The target is a thermonuclease family protein from Shewanella, possibly a single domain of it. Its sequence is: MMSSASTSLLSPIACIWVLQLFSISSQSLAVTQPHVTVSQVVSIYDGDSITVNVDEWPPFLGEKITVRVKGIDTPELRGKCDMEIQQARMAKQFTVSKVRNANIITLSGIERGKYFRVIADVSLDGVDLGDLLLNAGLAIPYNGEKKPDWCK

The binder is a nanobody, numbered sequentially along its chain, and starts as: QVQLVESGGGLVQPGGSLRLSCAASGFTSSLAAMAWFRQAPGKEREGVSWLLIREDFTTYVDSVKDRFTISRHNANNTVYLQMNMLKPEDTAIYYCAASTRSLVSVSSSEYDYWGQGTQVTVSS

Folding the sequences together gives this model.
């Protein structure tokens, strides 16, 4: 009566606890998303492109990296007509104002871009810069298609 | 219907100040932008200052930066242009303009609503 029942009950309880510990650990690791904090803004080229330092990255990656704001397009500062150039200046000044007033700037959804650029979502104190530009009417949605003719 | 009425122009000595007002009425849609333009005799109309209404964002042409300030009274769609350190080259008719377009522009051709203008003269 005493010798067979006690041994069986301890084995199942031990397995349950071990499985719970592994499950909890795996869920914690899976929830973490890579976000990087911008250490300094070096320059702002136009409305959708900024150059930053990310000190937590190795210097060959994190020094003076060019970030293209994901999913939007602003007019070009070196556009073919006065309309495009003037629009680009407004979009750039808007981005400068938002970036300079931000306390915490983060990059997420980081992708490799053309010409050694980084394509990312840029957060300014928790607010997406791409959305700010779109909602202000200073950018259009863009996913690598042919750019619109801002001169017509 | 939609009306923009400028006021506050006048004659002032160099180094003086003026404050222009633009009262907007009759807008049933949300305004996207209001702006000040000016036209000196024999010259093309040029932009001076722009206000993006919802963003409360302001910008200026370089020649007036740090001397002029655009602002808005939220309750009544009245926009102001505070003009300090006025120079003879600031002499012009100043126009208020407004847009309800989804894309906001610096170009005068993209503003559908205009005031009649107010004269600013800076002379000794």
């Amino acid at each position: 009566m005493m010798s067979s029942a006690s041994t069986s009950l301890l084995s199942p309880i031990a397995c349950i606890w071990v499985l719970q510990l592994f499950s909890i650990s795996s869920q914690s690791l899976a929830v973490t998303q890579p976000h990087v904090t911008v250490s300094q803004v070096v320059s702002i080229y136009d409305g959708d492109s900024i150059t930053v330092n990310v000190d937590e990255w190795p210097p060959f990656l994190g020094e003076k990296i060019t970030v293209r704001v994901k999913g939007i397009d602003t007019p070009e500062l070196r556009g073919k007509c006065d309309m495009e150039i003037q629009q680009a200046r407004m979009a750039k000044q808007f981005t400068v104002s938002k970036v300079r007033n931000a306390n915490i700037i983060t990059l997420s959804g980081i992708e490799r871009g053309k010409y050694f650029r980084v394509i990312a979502d840029v957060s300014l104190d928790g607010v997406d810069l791409g959305d700010l530009l779109l909602n202000a009417g200073l950018a259009i949605p863009y996913n690598g298609e042919k750019k619109p003719d801002w001169c017509k | 219907q939609v009306q923009l009425v400028e006021s506050g122009g006048g004659l002032v000595q160099p180094g003086g100040s003026l404050r222009l007002s633009c009262a907007a009425s009759g807008f049933t849609s949300s305004l996207a932008a209001m702006a000040w333009f000016r036209q000196a005799p024999g010259k093309e109309r040029e932009g001076v200052s722009w206000l993006l209404i919802r963003e409360d964002f302001t910008t200026y042409v370089d020649s007036v930066k740090d001397r002029f300030t655009i602002s808005r009274h939220n309750a009544n769609n009245t926009v102001y242009l505070q003009m300090n350190m006025l120079k003879p080259e600031d002499t012009a008719i100043y126009y208020c303009a407004a847009s309800t377009r989804s894309l906001v522009s610096v170009s005068s051709s993209e503003y559908d609503y205009w005031g009649q203008g107010t004269q600013v003269t800076v002379s000794s």

The target site is largely helical, spanning M83 to K98 and L132 to A136, with loop residues G137 and L138 alongside. Every structure and binding effect here is inferred by computation, and none is measured.

Step 1. Where is the V104L, V106P variant predicted to land relative to the starting design?

Result: Above it, becoming the current lead. In CDR3, V104 made backbone hydrogen bonds to target Q87 and G137; the longer L104 bonds to A136's backbone and packs against M90 and L138. P106 gives up valine's backbone bond to target Q87 but adds packing on M83 and Q87 to that on Q86 and M90. Broader nonpolar contact plausibly outweighs the packing that binder E55 and L103 lose.

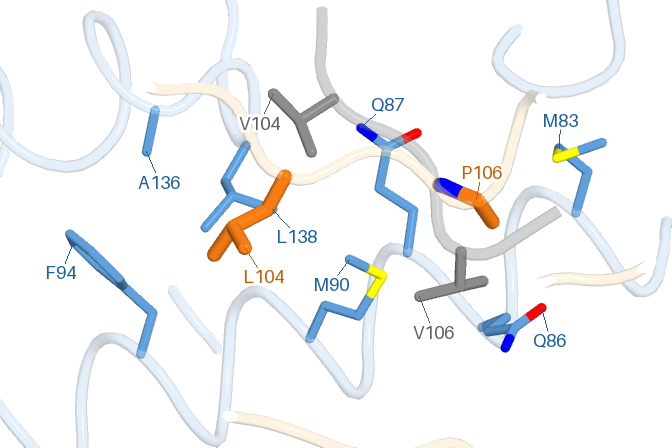
V104L and V106P near target M83, Q87, M90 and L138, with old side chains gray, new ones orange and target residues blue. Each close-up shows one of several predicted models, with close polar atoms joined by dashes; only those that persist from model to model count as bonds in the text.

Step 2. If we introduce F57W and S102A, should we expect the binder to improve?

Result: No, expect a decline. In CDR2, W57 keeps phenylalanine's packing on target Q93, F94 and S97 and adds a hydrogen bond to S97. CDR3's A102, like serine, only grazes target N135 and A136. Binder L104 loses target M90, so the larger ring may shift the fit.

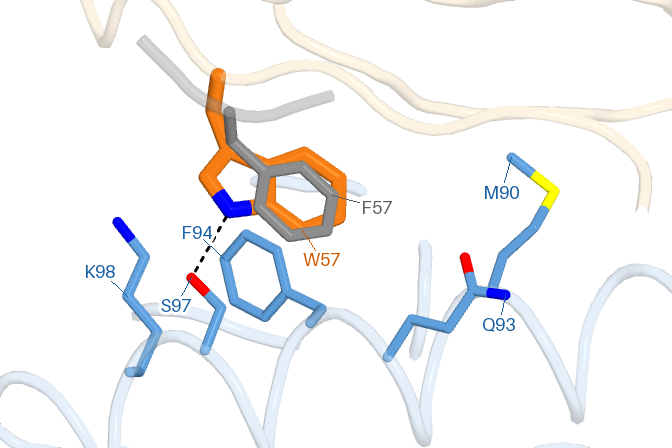
F57W beside target Q93, F94 and S97.

Step 3. Can the W50Y, S105W variant out-bind the current lead in the model?

Result: No, it falls far short. CDR2's W50 rested against target M90, which CDR3's S105 brushed, and the variant has no reliable docking position. Shrinking one neighbor of M90 while enlarging another may spoil the fit.

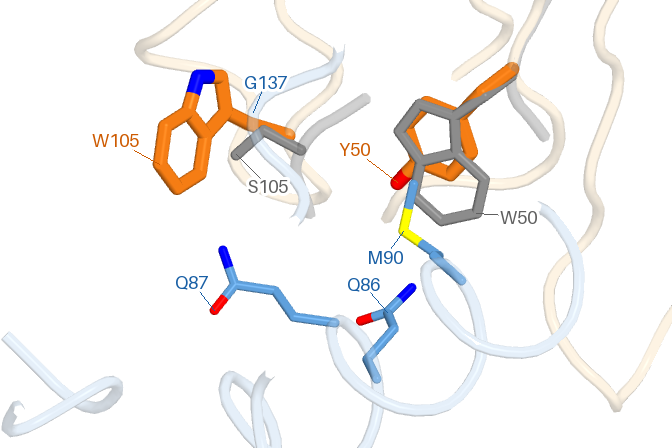
S105W and W50Y near target Q87 and M90.

Step 4. Would L52P with S107T be a predicted setback?

Result: Yes, a large one. CDR2's P52 loses leucine's faint contact with target F94, and CDR3's T107 only skims target M83, where serine packed. Binder E55 gains a salt bridge to target K98, but L104 leaves M90. Proline may distort CDR2.

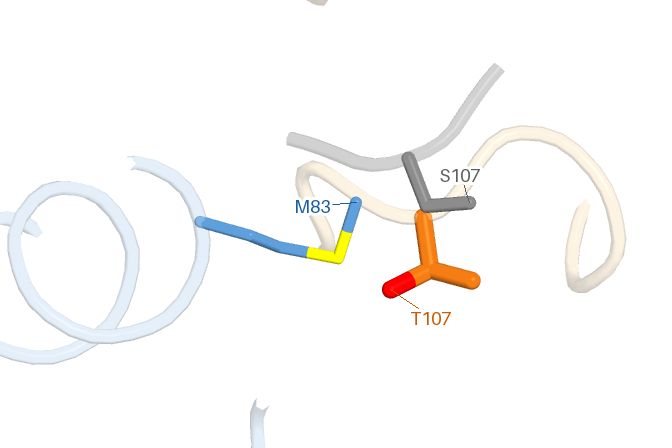
S107T beside target M83.

Step 5. Where is the T100D, L103R, S107D variant predicted to land relative to the current lead?

Result: On par, so the lead stays. Within CDR3, R103 lies against target A136 and G137, where leucine just grazed A136. D107 preserves serine's packing on target M83, and position 100 has no lasting contact either way. The extra packing brings no evident net benefit.

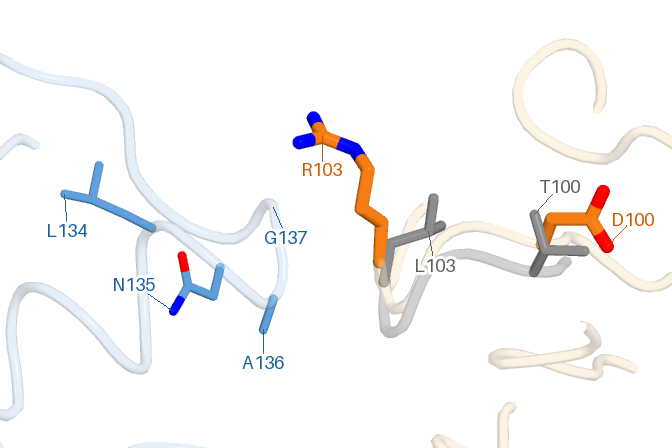
L103R and T100D with target L134 to G137.

Step 6. If we introduce F57Q and S105F, should we expect tighter binding?

Result: No, expect a steep decline. The model cannot place this variant convincingly. Glutamine removes the aromatic ring that covered target Q93, F94 and S97, while phenylalanine puts bulk where serine brushed target M90. Either could be responsible.

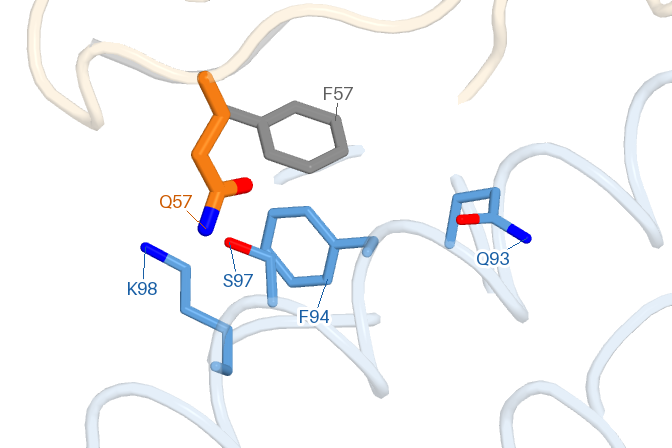
F57Q, laid onto the earlier design's pose, near target Q93, F94 and S97.

Step 7. Can the R54A, T100D, L103R variant out-bind the current lead in the model?

Result: Yes, it can, and all three changes carry forward. R103 packs on target A136, which leucine only grazed, and binder L104 gains a backbone hydrogen bond to target Q87. Positions 54, in CDR2, and 100 make no steady contact before or after. Compared with step 5, this variant adds R54A and keeps S107, and either difference could matter.

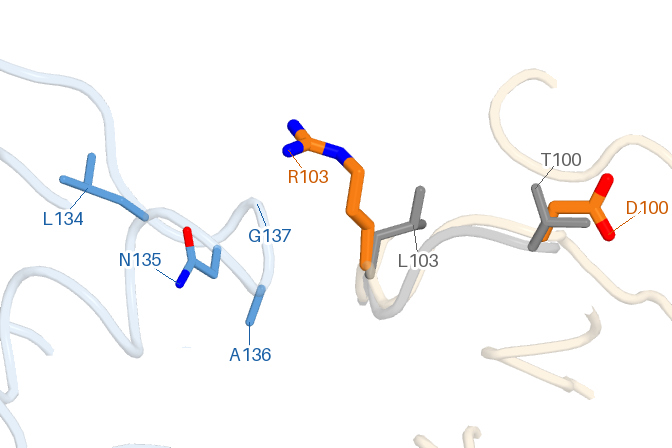
L103R and T100D alongside target N135, A136 and G137.

Step 8. Would S105N with P106L be a predicted setback?

Result: Yes, binding is predicted to worsen sharply. L106 retains target M83, Q87 and M90 but loses Q86. N105 skims only M90, where serine also brushed Q87. Binder L104's bond to Q87 and S107's packing on M83 vanish, suggesting that CDR3 sits less snugly.

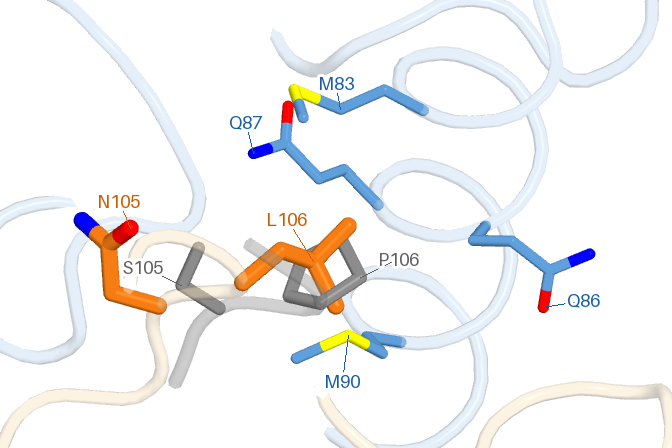
P106L and S105N with target M83, Q86, Q87 and M90.

Step 9. Where is the W50L, S105L variant predicted to land relative to the current lead?

Result: Far below it, with no dependable pose. Leucine offers target M90 less surface than W50 did, and may be too bulky where S105 grazed target Q87 and M90.

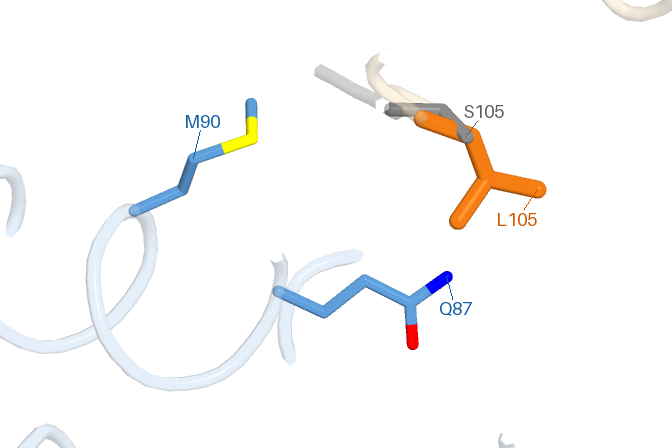
S105L near target Q87 and M90.

Step 10. If we introduce L52Y and S102T, should we expect improvement?

Result: No, expect a large decline. Y52 packs on target M90, replacing leucine's light contacts with F94 and A136, while T102 loses serine's with N135 and A136. Binder E55 and L104 gain target F94, and E55 bonds to K98, but R103 loses A136, L104 loses M90 and P106 loses M83. Tyrosine may be displacing CDR3.

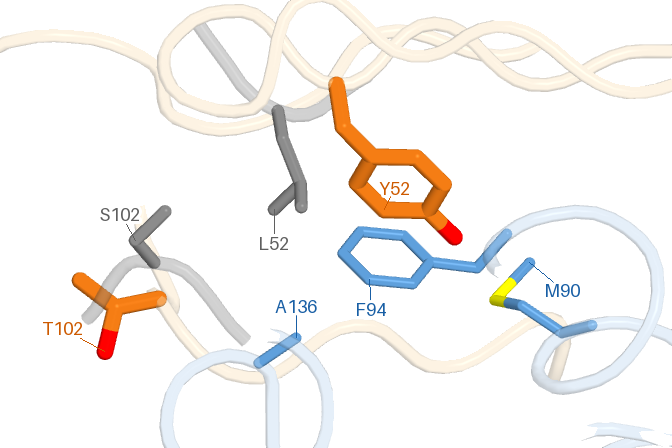
L52Y and S102T with target M90, F94 and A136.

Step 11. Can the W50I, S105T, P106T variant out-bind the current lead in the model?

Result: No, it falls far short and finds no credible pose. All three original residues met target M90, and P106 also covered M83, Q86 and Q87. Losing both rings may dismantle this patch.

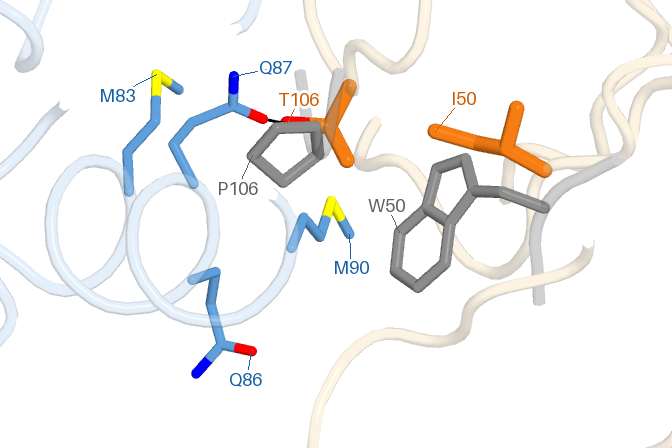
P106T and W50I near target M83, Q86, Q87 and M90.

Step 12. Would F57K with R103T be a predicted setback?

Result: Yes, a severe one, leaving the placement uncertain. Flexible, charged lysine is probably a poor substitute for the ring against target Q93, F94 and S97, especially near positive K98. Threonine also removes the long side chain that reached target A136.

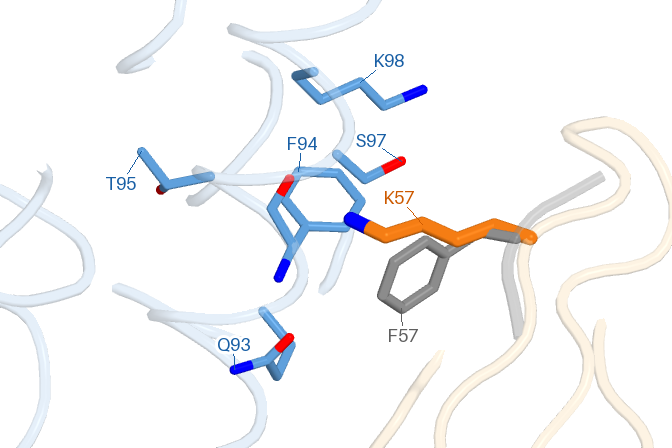
F57K, laid onto the earlier design's pose, near target Q93, F94, S97 and K98.

Step 13. Where is the R103L, P106V variant predicted to land relative to the current lead?

Result: On par, and the lead is unchanged. L103 only skims target A136 and G137, where arginine packed on A136. V106 keeps target M83, Q86 and Q87, trading M90 for a backbone bond to Q87. Binder L104 gains target F94 while S107 loses M83. These exchanges seem to balance.

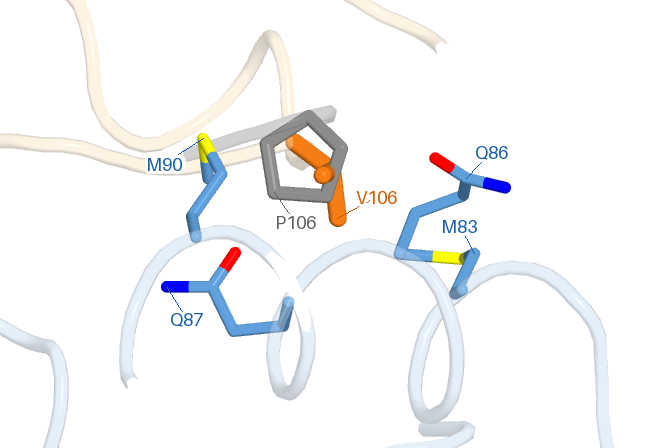
P106V with target M83, Q86, Q87 and M90.

Step 14. If we introduce S105Q and P106T, should we expect improvement?

Result: No, expect a decline. Q105 bonds to the backbone of target G137, where serine merely brushed Q87 and M90. T106 adds hydrogen bonds to target Q87 and keeps Q86 and M90, but loses M83. The new bonds may not repay the cost of stripping water from polar groups.

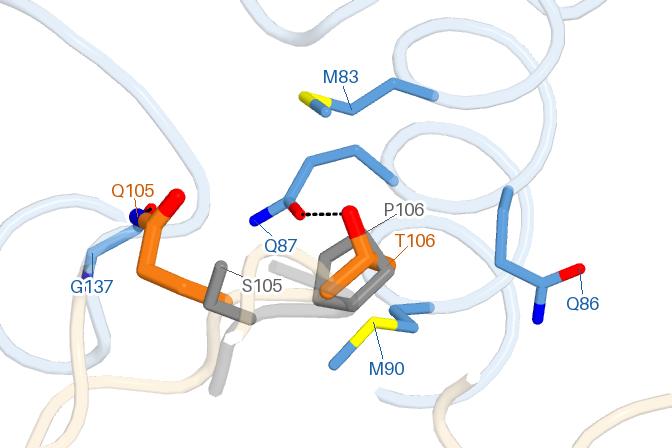
P106T and S105Q with target M83, Q87, M90 and G137.

Step 15. Can the F57I, S107E, S109Y variant out-bind the current lead in the model?

Result: No, it falls far short, without a trustworthy pose. Isoleucine is nonpolar but lacks the flat face F57 presented to target Q93, F94 and S97. Glutamate adds length and charge where S107 met target M83, while CDR3's S109 had no lasting contact. The missing ring is a plausible cause.

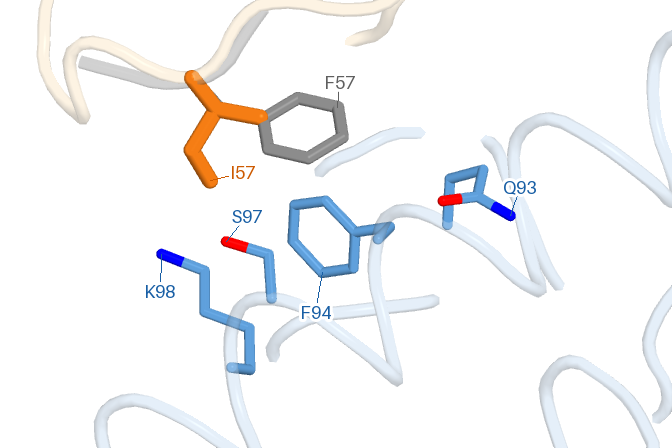
F57I, laid onto the earlier design's pose, near target Q93, F94 and S97.

Step 16. Would A33V with M34V be a predicted setback?

Result: No, an advance, and both changes are kept. Neither CDR1 position contacts the target steadily, before or after. Binder E55 gains packing on target K98, while R103 loses A136 and L104 loses M90. The contacts do not explain the gain; the valines may act indirectly on neighboring loops.

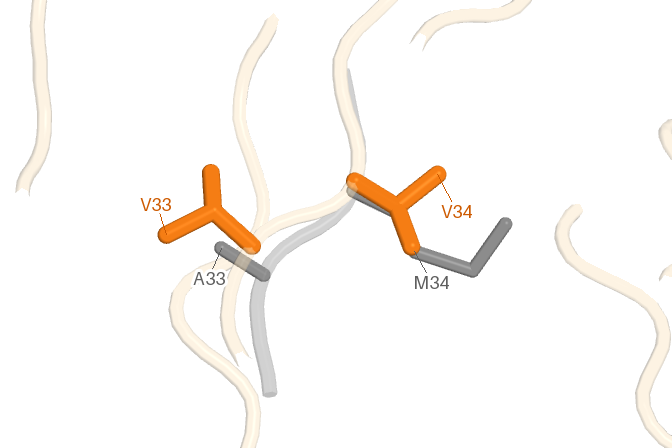
A33V and M34V, with no target residue close enough to draw.

The best design combines A33V, M34V, R54A, T100D, L103R, V104L and V106P. It is predicted to bind far better than the start, with a confidently modelled interface: QVQLVESGGGLVQPGGSLRLSCAASGFTSSLAVVAWFRQAPGKEREGVSWLLIAEDFTTYVDSVKDRFTISRHNANNTVYLQMNMLKPEDTAIYYCAASDRSRLSPSSSEYDYWGQGTQVTVSS

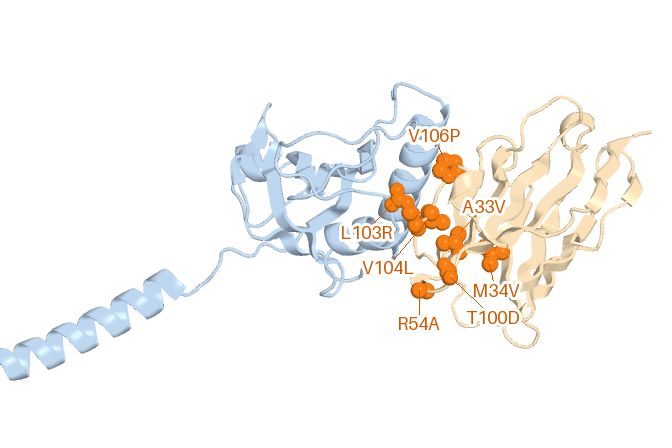
The whole final complex, with the target pale blue, the binder pale orange and side chains that differ from the start as orange spheres.

For this target, the predictions favor nonpolar cover along the helix. That means binder W50 against target M90, F57 across Q93, F94 and S97, and compact proline, or possibly valine, at 106 over M83, Q86 and Q87. Binder L104 packs on target L138 and makes backbone bonds to Q87 and A136. Around this core, small S107 meets target M83, S102 bonds to N135's backbone, and acidic E55 and framework D62 form salt bridges with target K98 and R89.

The predictions discourage replacing binder W50, L52 or F57, or enlarging S105. Every such variant fares worse, although each includes other changes, so individual blame remains uncertain. Extra hydrogen bonds do not guarantee better predicted binding, while changes away from the interface can improve it.